Nanobody design against a YgjP-like metallopeptidase domain

Target, a YgjP-like metallopeptidase domain-containing protein from Bacillota: MTNQLEDLQINIIYSKRKTISIELRMDELIVRAPKGMSRYEINKFLSEKQSWIEKHLAKLQEQRSALEQLPPFTMDEIRKLAAQALISIPEKVKKYAPIVGVSYGRITIRNQRSRWGSCSGKGNLNFNCLLMLFPDDVIDYVVVHELCHRKYMNHSADFYAEVERVFPEYRRCQKWLKENGWVYISRLP

Starting nanobody (VHH): QVQLVESGGGLVQPGGSLRLSCVDSRSPLFRIRQNWYRQAPGKERELVAALTFGVITNYADSVKGRFTISRDNAKNTVYLQMRDLKPEDTAVYYCNLILLDNSGGSPWGQGTQVTVSS

Backbone model:
Amino acid sequence: MTNQLEDLQINIIYSKRKTISIELRMDELIVRAPKGMSRYEINKFLSEKQSWIEKHLAKLQEQRSALEQLPPFTMDEIRKLAAQALISIPEKVKKYAPIVGVSYGRITIRNQRSRWGSCSGKGNLNFNCLLMLFPDDVIDYVVVHELCHRKYMNHSADFYAEVERVFPEYRRCQKWLKENGWVYISRLP
Amino acid sequence: QVQLVESGGGLVQPGGSLRLSCVDSRSPLFRIRQNWYRQAPGKERELVAALTFGVITNYADSVKGRFTISRDNAKNTVYLQMRDLKPEDTAVYYCNLILLDNSGGSPWGQGTQVTVSS
């Protein structure tokens, strides 16, 4: 039996540009390079930046580890997050509903382990209070996502086309949620 | 050309410790990942530990908590600290490198023998 260990992916993206740039994420190193740049030239650049890359990756890993080890939320903290959500989320729904072109019913703030939001057939919207801990654009994405269920109740191609029409950068927010959102669930009592 | 030299193996009793070293004489290439593999007689070579970008560590389940991979950049050396050694850890241990530039590849050295026996 062969043991296979997971590692960080390096993605080299060639484009019309004059300089190399690097972007570090938790699961990948993205290298954006001019078209036609040799692998030797990329290797030399990365080697010159190796200490910088390693130091910044260590910082990202430390931040992730610290977040995963935070103590469970107290009930008072949850109540505070819910109170913040009751102010912030209705304002975002009011902003995006006319852009999506839909109406909506009751907005309810929940403390759930299974989802960030939902939309009933009657247009009642539910949102997780933990959203208040997310970047503002990710909160917006979740709001737009649930409003789009007023048009499409499933996750069809038409549904995501509507999400993209309203929120063109939704894939970045989707990725953020996949990578980061569930860490906060571990802190629910 | 990448040339890797493993050392630090030997005979040790169960529960003992060894630190293996892997010296990499080639510079200045960007090192993506440094690996330790092992191969027991009659068995396939297996990955034991990996160090990616000098930071991210991965271990085979059979060695988690007992083995630690690390690196000293000033010495161009990768280490495998082995603790609580068991007879099933007996093998020839090899290091290799994954480089961005695939010329020369990741050739296997002669390895270093670890024998755990009472």
């Amino acid at each position: 039996m062969t043991n296979q260990l997971e590692d960080l992916q390096i993605n080299i993206i060639y484009s019309k540009r004059k300089t190399i740039s690097i972007e570090l994420r938790m699961d990948e190193l993205i290298v954006r390079a001019p078209k036609g740049m040799s692998r030797y030239e990329i290797n030399k650049f990365l080697s010159e930046k190796q200490s910088w890359i390693e130091k910044h990756l260590a910082k990202l890993q430390e931040q992730r580890s610290a977040l995963e080890q935070l103590p469970p939320f107290t009930m008072d903290e949850i109540r505070k997050l819910a109170a913040q959500a009751l102010i912030s989320i209705p304002e975002k729904v009011k902003k995006y509903a006319p852009i999506v072109g839909v109406s909506y019913g009751r907005i309810t703030i929940r403390n759930q382990r299974s989802r960030w939001g939902s939309c009933s057939g009657k247009g009642n919207l539910n949102f997780n209070c933990l959203l208040m801990l997310f970047p503002d654009d990710v909160i917006d994405y979740v709001v737009v996502h649930e409003l789009c269920h007023r048009k499409y109740m499933n996750h069809s191609a038409d549904f995501y086309a509507e999400v993209e029409r309203v929120f063109p950068e939704y894939r970045r927010c989707q990725k953020w949620l996949k990578e980061n959102g569930w860490v906060y669930i571990s802190r629910l009592p | 050309q990448v040339q890797l030299v493993e050392s630090g193996g030997g005979l040790v009793q169960p529960g003992g410790s060894l630190r293996l070293s892997c010296v990499d004489s080639r510079s200045p290439l960007f090192r993506i990942r440094q690996n330790w593999y092992r191969q027991a007689p009659g068995k396939e070579r297996e990955l034991v530990a990996a160090l990616t970008f000098g930071v991210i560590t991965n271990y085979a389940d059979s060695v988690k908590g007992r083995f630690t991979i690390s690196r000293d950049n000033a010495k161009n050396t990768v280490y495998l600290q082995m603790r609580d050694l068991k007879p099933e850890d007996t093998a020839v241990y090899y290091c290799n490198l994954i480089l961005l530039d695939n010329s020369g590849g990741s050739p296997w050295g002669q390895g270093t023998q670890v024998t755990v026996s009472s």

The site lies near the target's N-terminus, where a helical stretch from R39 to Q61 meets strand residues I10, I12 and L29 and loop residues E6, D7 and L8. Numbering is sequential along each chain and follows no antibody scheme. All structures and effects on binding are computational calls rather than measurements. Each round mutates the template, meaning the best nanobody up to that point, and is compared with it.

Round 1. F30S changes a CDR1 residue whose ring rests against target L46, S47, Q50 and I53 and whose backbone hydrogen-bonds to target N43. Predicted affinity goes down, and the template stays. The variant cannot be placed reliably on the target. A small, polar serine probably leaves uncovered the helical surface that the ring fills.

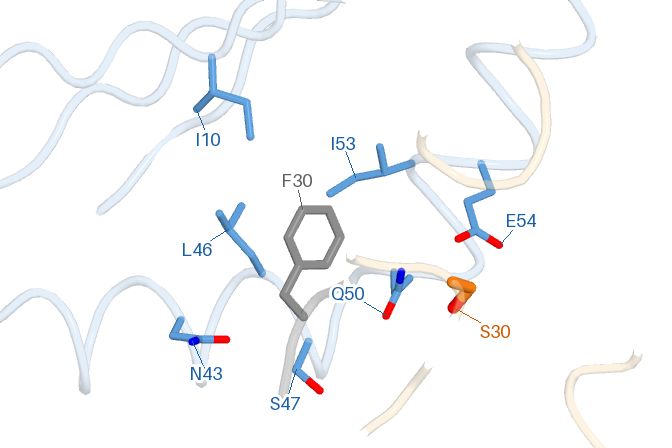
F30S laid onto the template's pose near target N43, L46, S47, Q50 and I53, with the old side chain gray, the new one orange and target residues blue. Dashes in these pictures mark polar contacts in a single prediction; the text goes by what most predictions agree on, which may be fewer bonds.

Round 2. F30T replaces the same ring, beside target L46 and I53, with a short, branched alcohol. The computed binding call is a loss, so F30 is kept. Again no dependable pose emerges. Threonine's extra methyl group seems too little to make up for the missing ring.

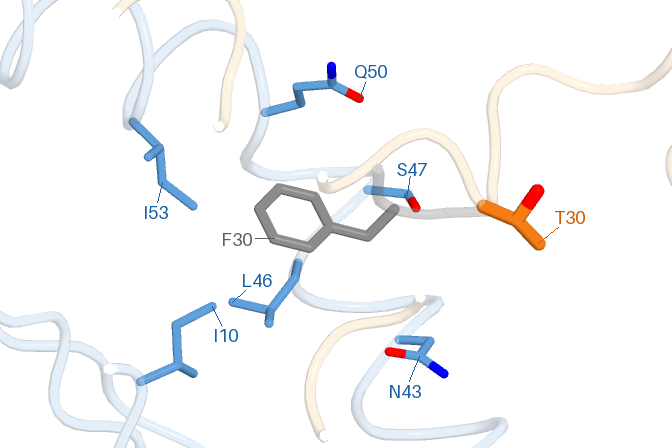
F30T with target N43, L46, S47, Q50 and I53.

Round 3. D101L alters a CDR3 aspartate that touches only target N43. Modelled target engagement improves, and the variant becomes the template. L101 lies against target R39, Y40 and N43. Elsewhere, the backbone of binder P28 gains a hydrogen bond to target N43, and binder V55 reaches target Q61. Leucine likely suits the tyrosine ring and the hydrocarbon stem of the arginine, covering them without burying a charge.

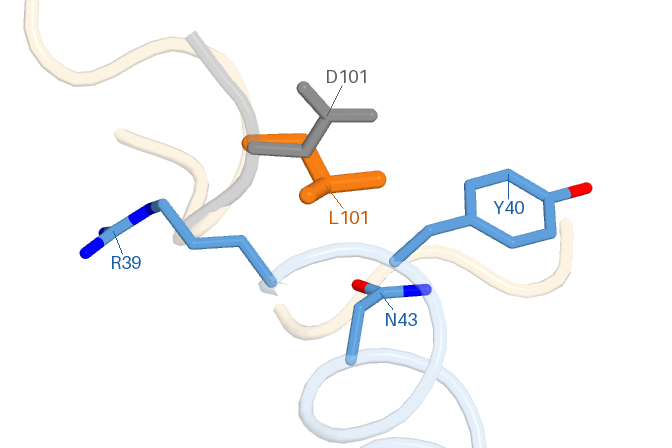
D101L with target R39, Y40 and N43.

Round 4. L100A and L101K change CDR3 together. Binder L100 contacts target I42 and N43 and makes a backbone hydrogen bond to target R39, while binder L101 covers target R39, Y40 and N43. The variant is predicted to lose much affinity, and both mutations are dropped. Its position on the target is uncertain. Alanine removes nonpolar bulk and lysine brings a positive charge near target R39, so either or both could be responsible.

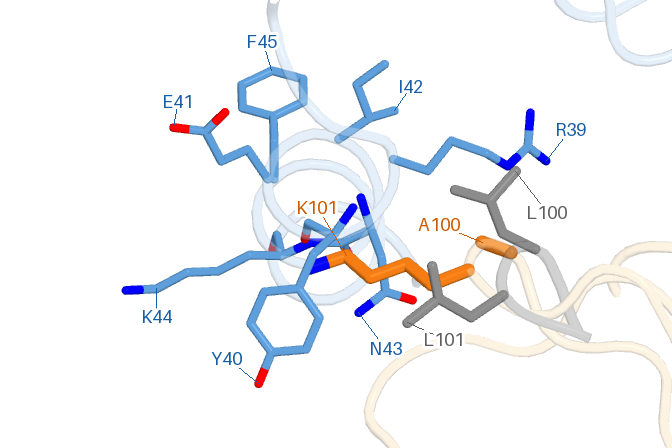
L100A and L101K laid onto the template's pose near target R39, Y40, I42 and N43.

Round 5. P28L replaces a CDR1 proline whose contact is a backbone hydrogen bond to target N43. Computed binding is strongly impaired, and the template is unchanged. No convincing complex forms in the model. Since the proline engages the target through its backbone, a longer side chain may disturb the shape of the loop.

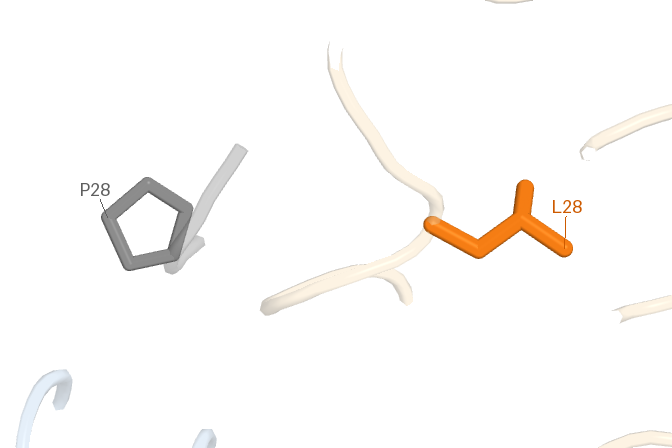
P28L laid onto the template's pose, with no target residue close enough to be drawn.

Round 6. L100F enlarges the CDR3 leucine that touches target I42 and N43 and bonds through its backbone to target R39. Of the two designs, the better predicted binder is the variant, which becomes the template. F100 keeps that hydrogen bond and spreads across target I10, I12, R39, I42, N43 and L46, although binder I56 loses touch with target L8. The ring appears to fill a hydrophobic space between strand and helix that leucine only partly occupies.

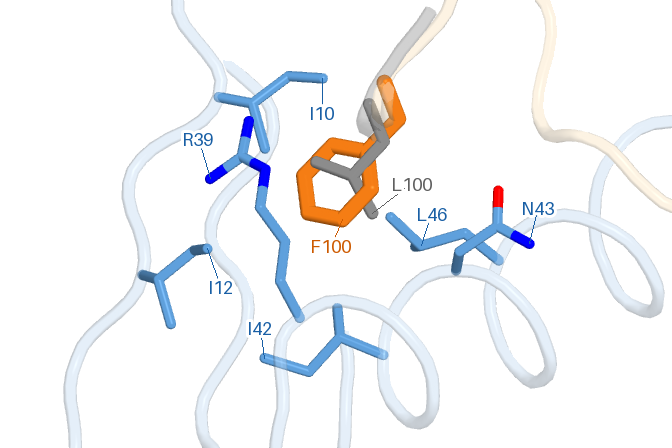
L100F with target I10, I12, R39, I42, N43 and L46.

Round 7. F53R changes a CDR2 ring that sits against target L8, I10 and L57. Predicted affinity falls sharply, so the template stands. The model settles on no clear binding mode. These neighbours are all aliphatic, and placing a charge among them is probably costly.

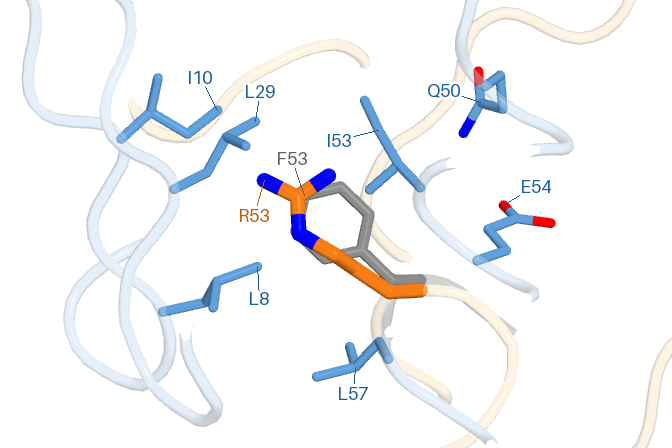
F53R laid onto the template's pose near target L8, I10, E54 and L57.

Round 8. F53H puts a smaller, polar ring in the same place, against target L8, I10 and L57. The computed call is a loss of binding, and the mutation is discarded. H53 still meets target L8 and L57 but not I10, and binder I56 loses its contact with target L57. As with arginine, polarity is the likely problem on this greasy patch.

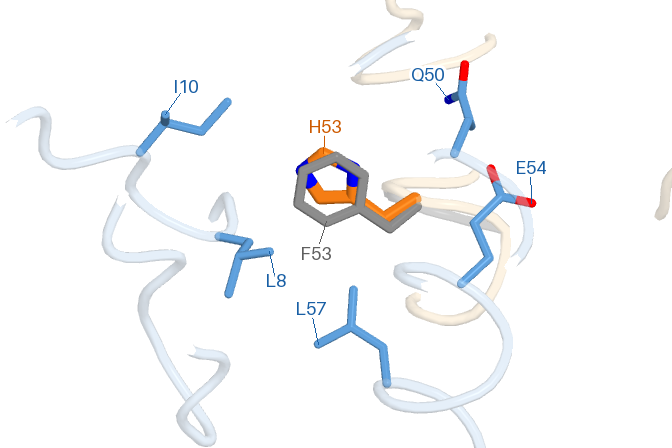
F53H with target L8, I10, Q50, E54 and L57.

Round 9. R31H changes a CDR1 residue whose backbone hydrogen-bonds to target Q50. Modelled engagement is reduced relative to the template, which keeps R31. The hydrogen bond survives with histidine, so the contacts do not explain the drop.

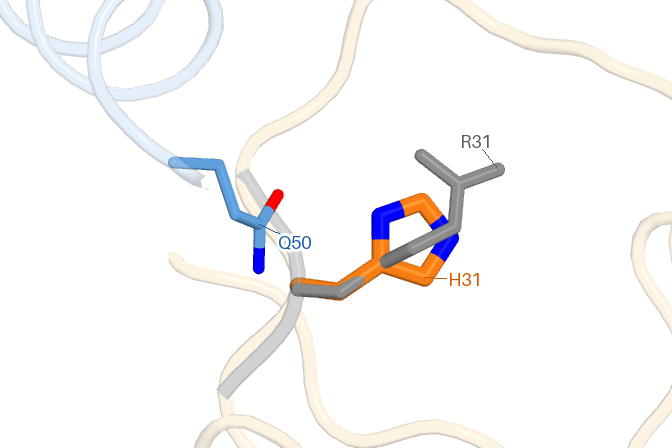
R31H with target Q50.

Round 10. F30I is paired with I98T. Binder F30 now touches target L29 as well as L46, S47, Q50 and I53, with its backbone bonded to N43, while I98 in CDR3 has no lasting target contact. The variant loses predicted affinity and is set aside. I30 keeps the hydrogen bond but falls short of target L29 and I53, and T98 makes no steady contact either. Binder F53 trades target L57 for I53 and E54, and binder P28 gains a backbone bond to target S47. Shorter reach at position 30 is a plausible cause, though an indirect effect of I98T cannot be excluded.

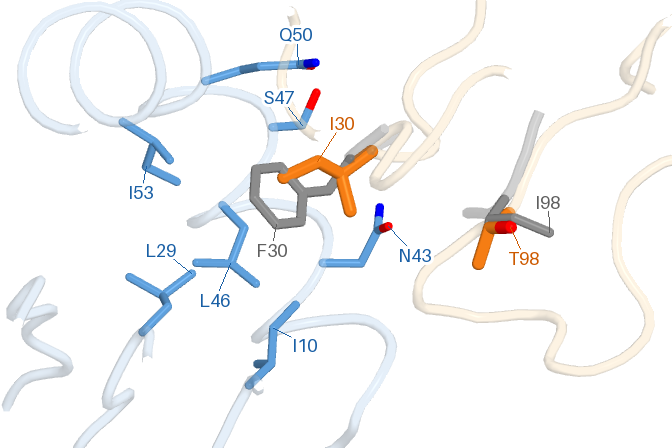
F30I, from the F30I and I98T variant, with target L29, N43, L46, S47, Q50 and I53.

Round 11. P28G and F53L alter CDR1 and CDR2 at once. Binder P28 bonds through its backbone to target N43, and binder F53 contacts target L8, I10 and L57. Computed binding is improved, and both mutations enter the template. G28 keeps the hydrogen bond and L53 stays against target L8 and L57, but neither L53 nor binder F100 now touches target I10. The contacts offer no explanation for the gain, and neither mutation can be credited alone. Glycine may let the loop relax, while leucine, unlike histidine, keeps position 53 nonpolar.

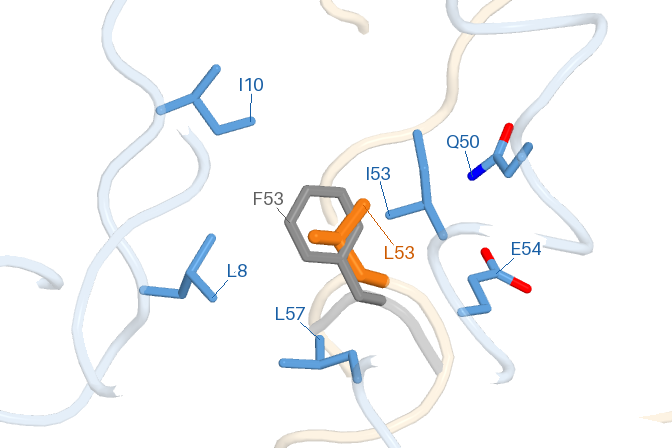
F53L with target L8, I10, Q50, I53, E54 and L57.

Round 12. G28R adds a long, charged side chain where the glycine backbone bonds to target N43. The template is the better predicted binder by a wide margin and is retained. The backbone of R28 bonds to target S47 instead. Together with P28L, this suggests that the loop accommodates long side chains poorly here.

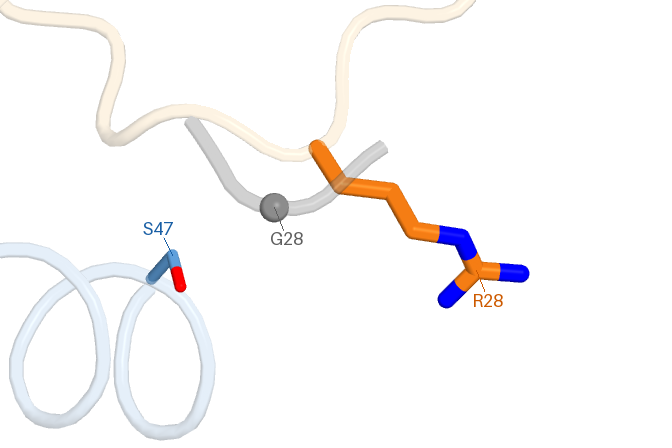
G28R with target S47.

Round 13. F30Y and I32P both fall in CDR1. Binder F30 lies against target L29, L46, S47, Q50 and I53, and binder I32 touches target I10. Predicted affinity is far down, and neither mutation is kept. The variant has no trustworthy pose. Tyrosine brings a hydroxyl to a largely nonpolar spot and proline restricts the backbone, but their effects cannot be separated.

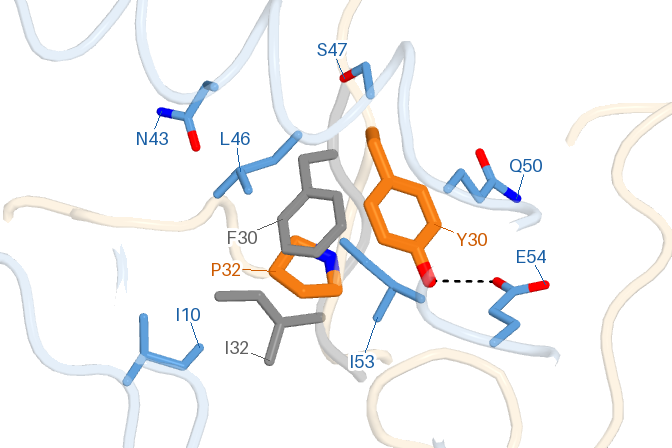
F30Y and I32P with target I10, N43, L46, S47, Q50 and I53.

Round 14. F30Y is combined with I56Y, changing both the ring that reaches target L29 and I53 and a CDR2 residue that touches target L57. The computed call is a large loss, leaving the template as it is. The nanobody shifts on the target. Y30 keeps the backbone bond to target N43 and contacts with L46, S47 and Q50, but loses L29 and I53. Y56 meets target Q61 instead of L57, and binder R31 loses its bond to target Q50. Either tyrosine could be forcing the shift.

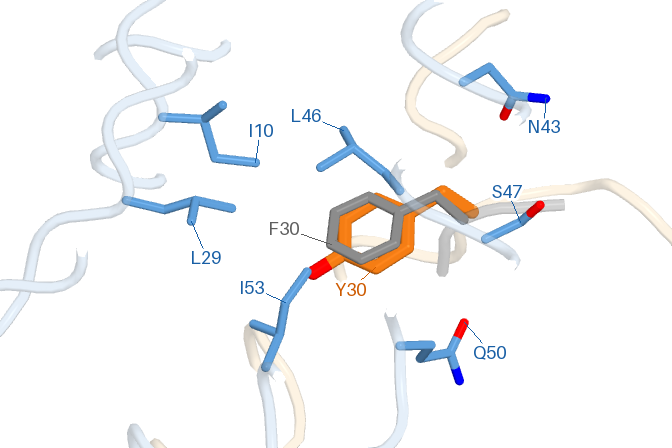
F30Y with target I10, L29, N43, L46, S47, Q50 and I53.

Round 15. F30D and N58L change the ring beside target L29, L46 and I53 and a CDR2 asparagine that only grazes target E6 and D7. Modelled engagement is greatly reduced, and the template carries on without them. The complex cannot be modelled with confidence. A carboxylate among hydrophobic residues is the more obvious suspect, although N58L is not tested separately.

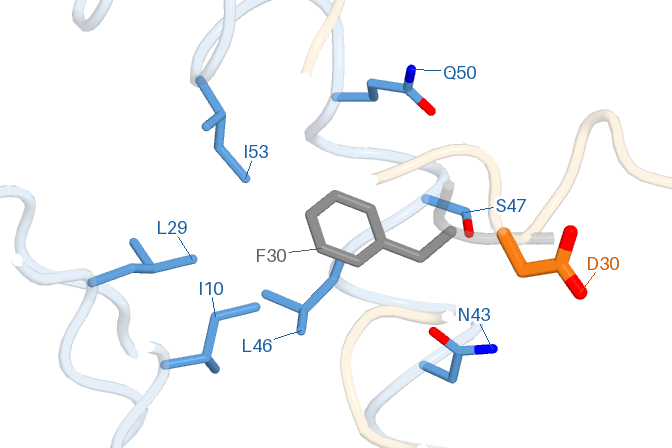
F30D with target I10, L29, N43, L46, S47, Q50 and I53.

Round 16. F30L puts an aliphatic side chain in place of the ring that spans target L29, L46, S47, Q50 and I53. The variant suffers a large loss of predicted affinity, so F30 stays. L30 keeps the backbone bond to target N43 and touches L46, S47 and Q50, but misses L29 and I53, as isoleucine does. Hydrophobicity alone seems insufficient without the reach and flat shape of phenylalanine.

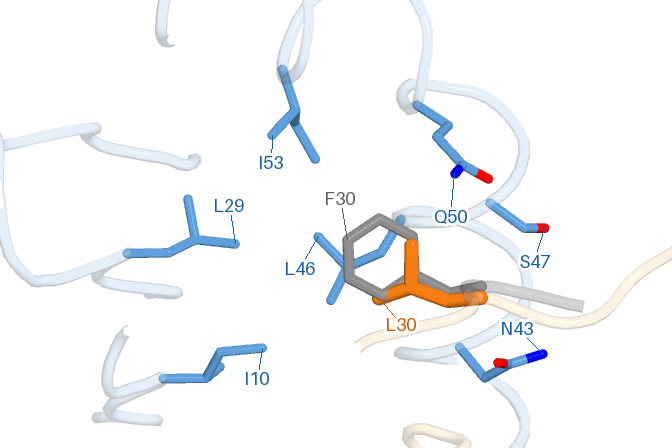
F30L with target I10, L29, N43, L46, S47, Q50 and I53.

The best design overall comes from round 11 and carries P28G, F53L, L100F and D101L. It is predicted to bind far better than the starting nanobody, with a confidently modelled interface.

Final nanobody: QVQLVESGGGLVQPGGSLRLSCVDSRSGLFRIRQNWYRQAPGKERELVAALTLGVITNYADSVKGRFTISRDNAKNTVYLQMRDLKPEDTAVYYCNLILFLNSGGSPWGQGTQVTVSS

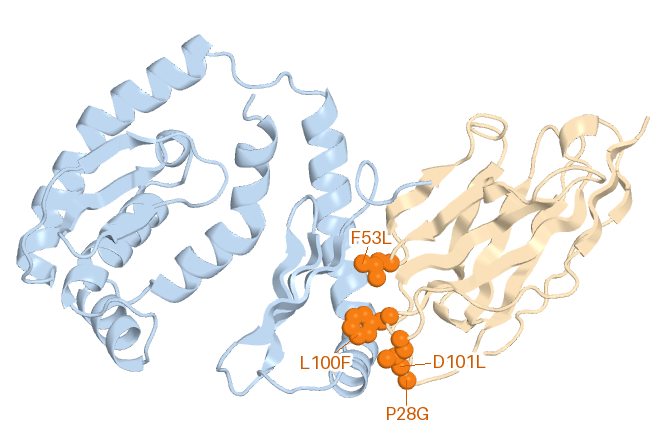
The whole final complex, with the target pale blue, the binder pale orange and side chains that differ from the start as orange spheres.

For this target, the predictions favor nonpolar side chains along the helix and neighbouring strands. They favor phenylalanine at binder position 30, reaching target L29 and I53, and at position 100, against target I12, I42 and L46. Leucine suits position 101, over target R39 and Y40. Position 53 needs a nonpolar side chain against target L8 and L57, with leucine favored in combination with G28.

Backbone hydrogen bonds from binder G28 and F30 to target N43, R31 to Q50, and F100 to R39 support this arrangement. The modelled interface also includes binder I32 against target I10, binder V55 and I56 against target L57, and a salt bridge from framework R71 to target E54, though none of these residues is mutated alone. The predictions argue against long side chains at 28, any of the tested replacements for F30, histidine at 31, polar or charged residues at 53, and shrinking 100 while adding a positive charge at 101.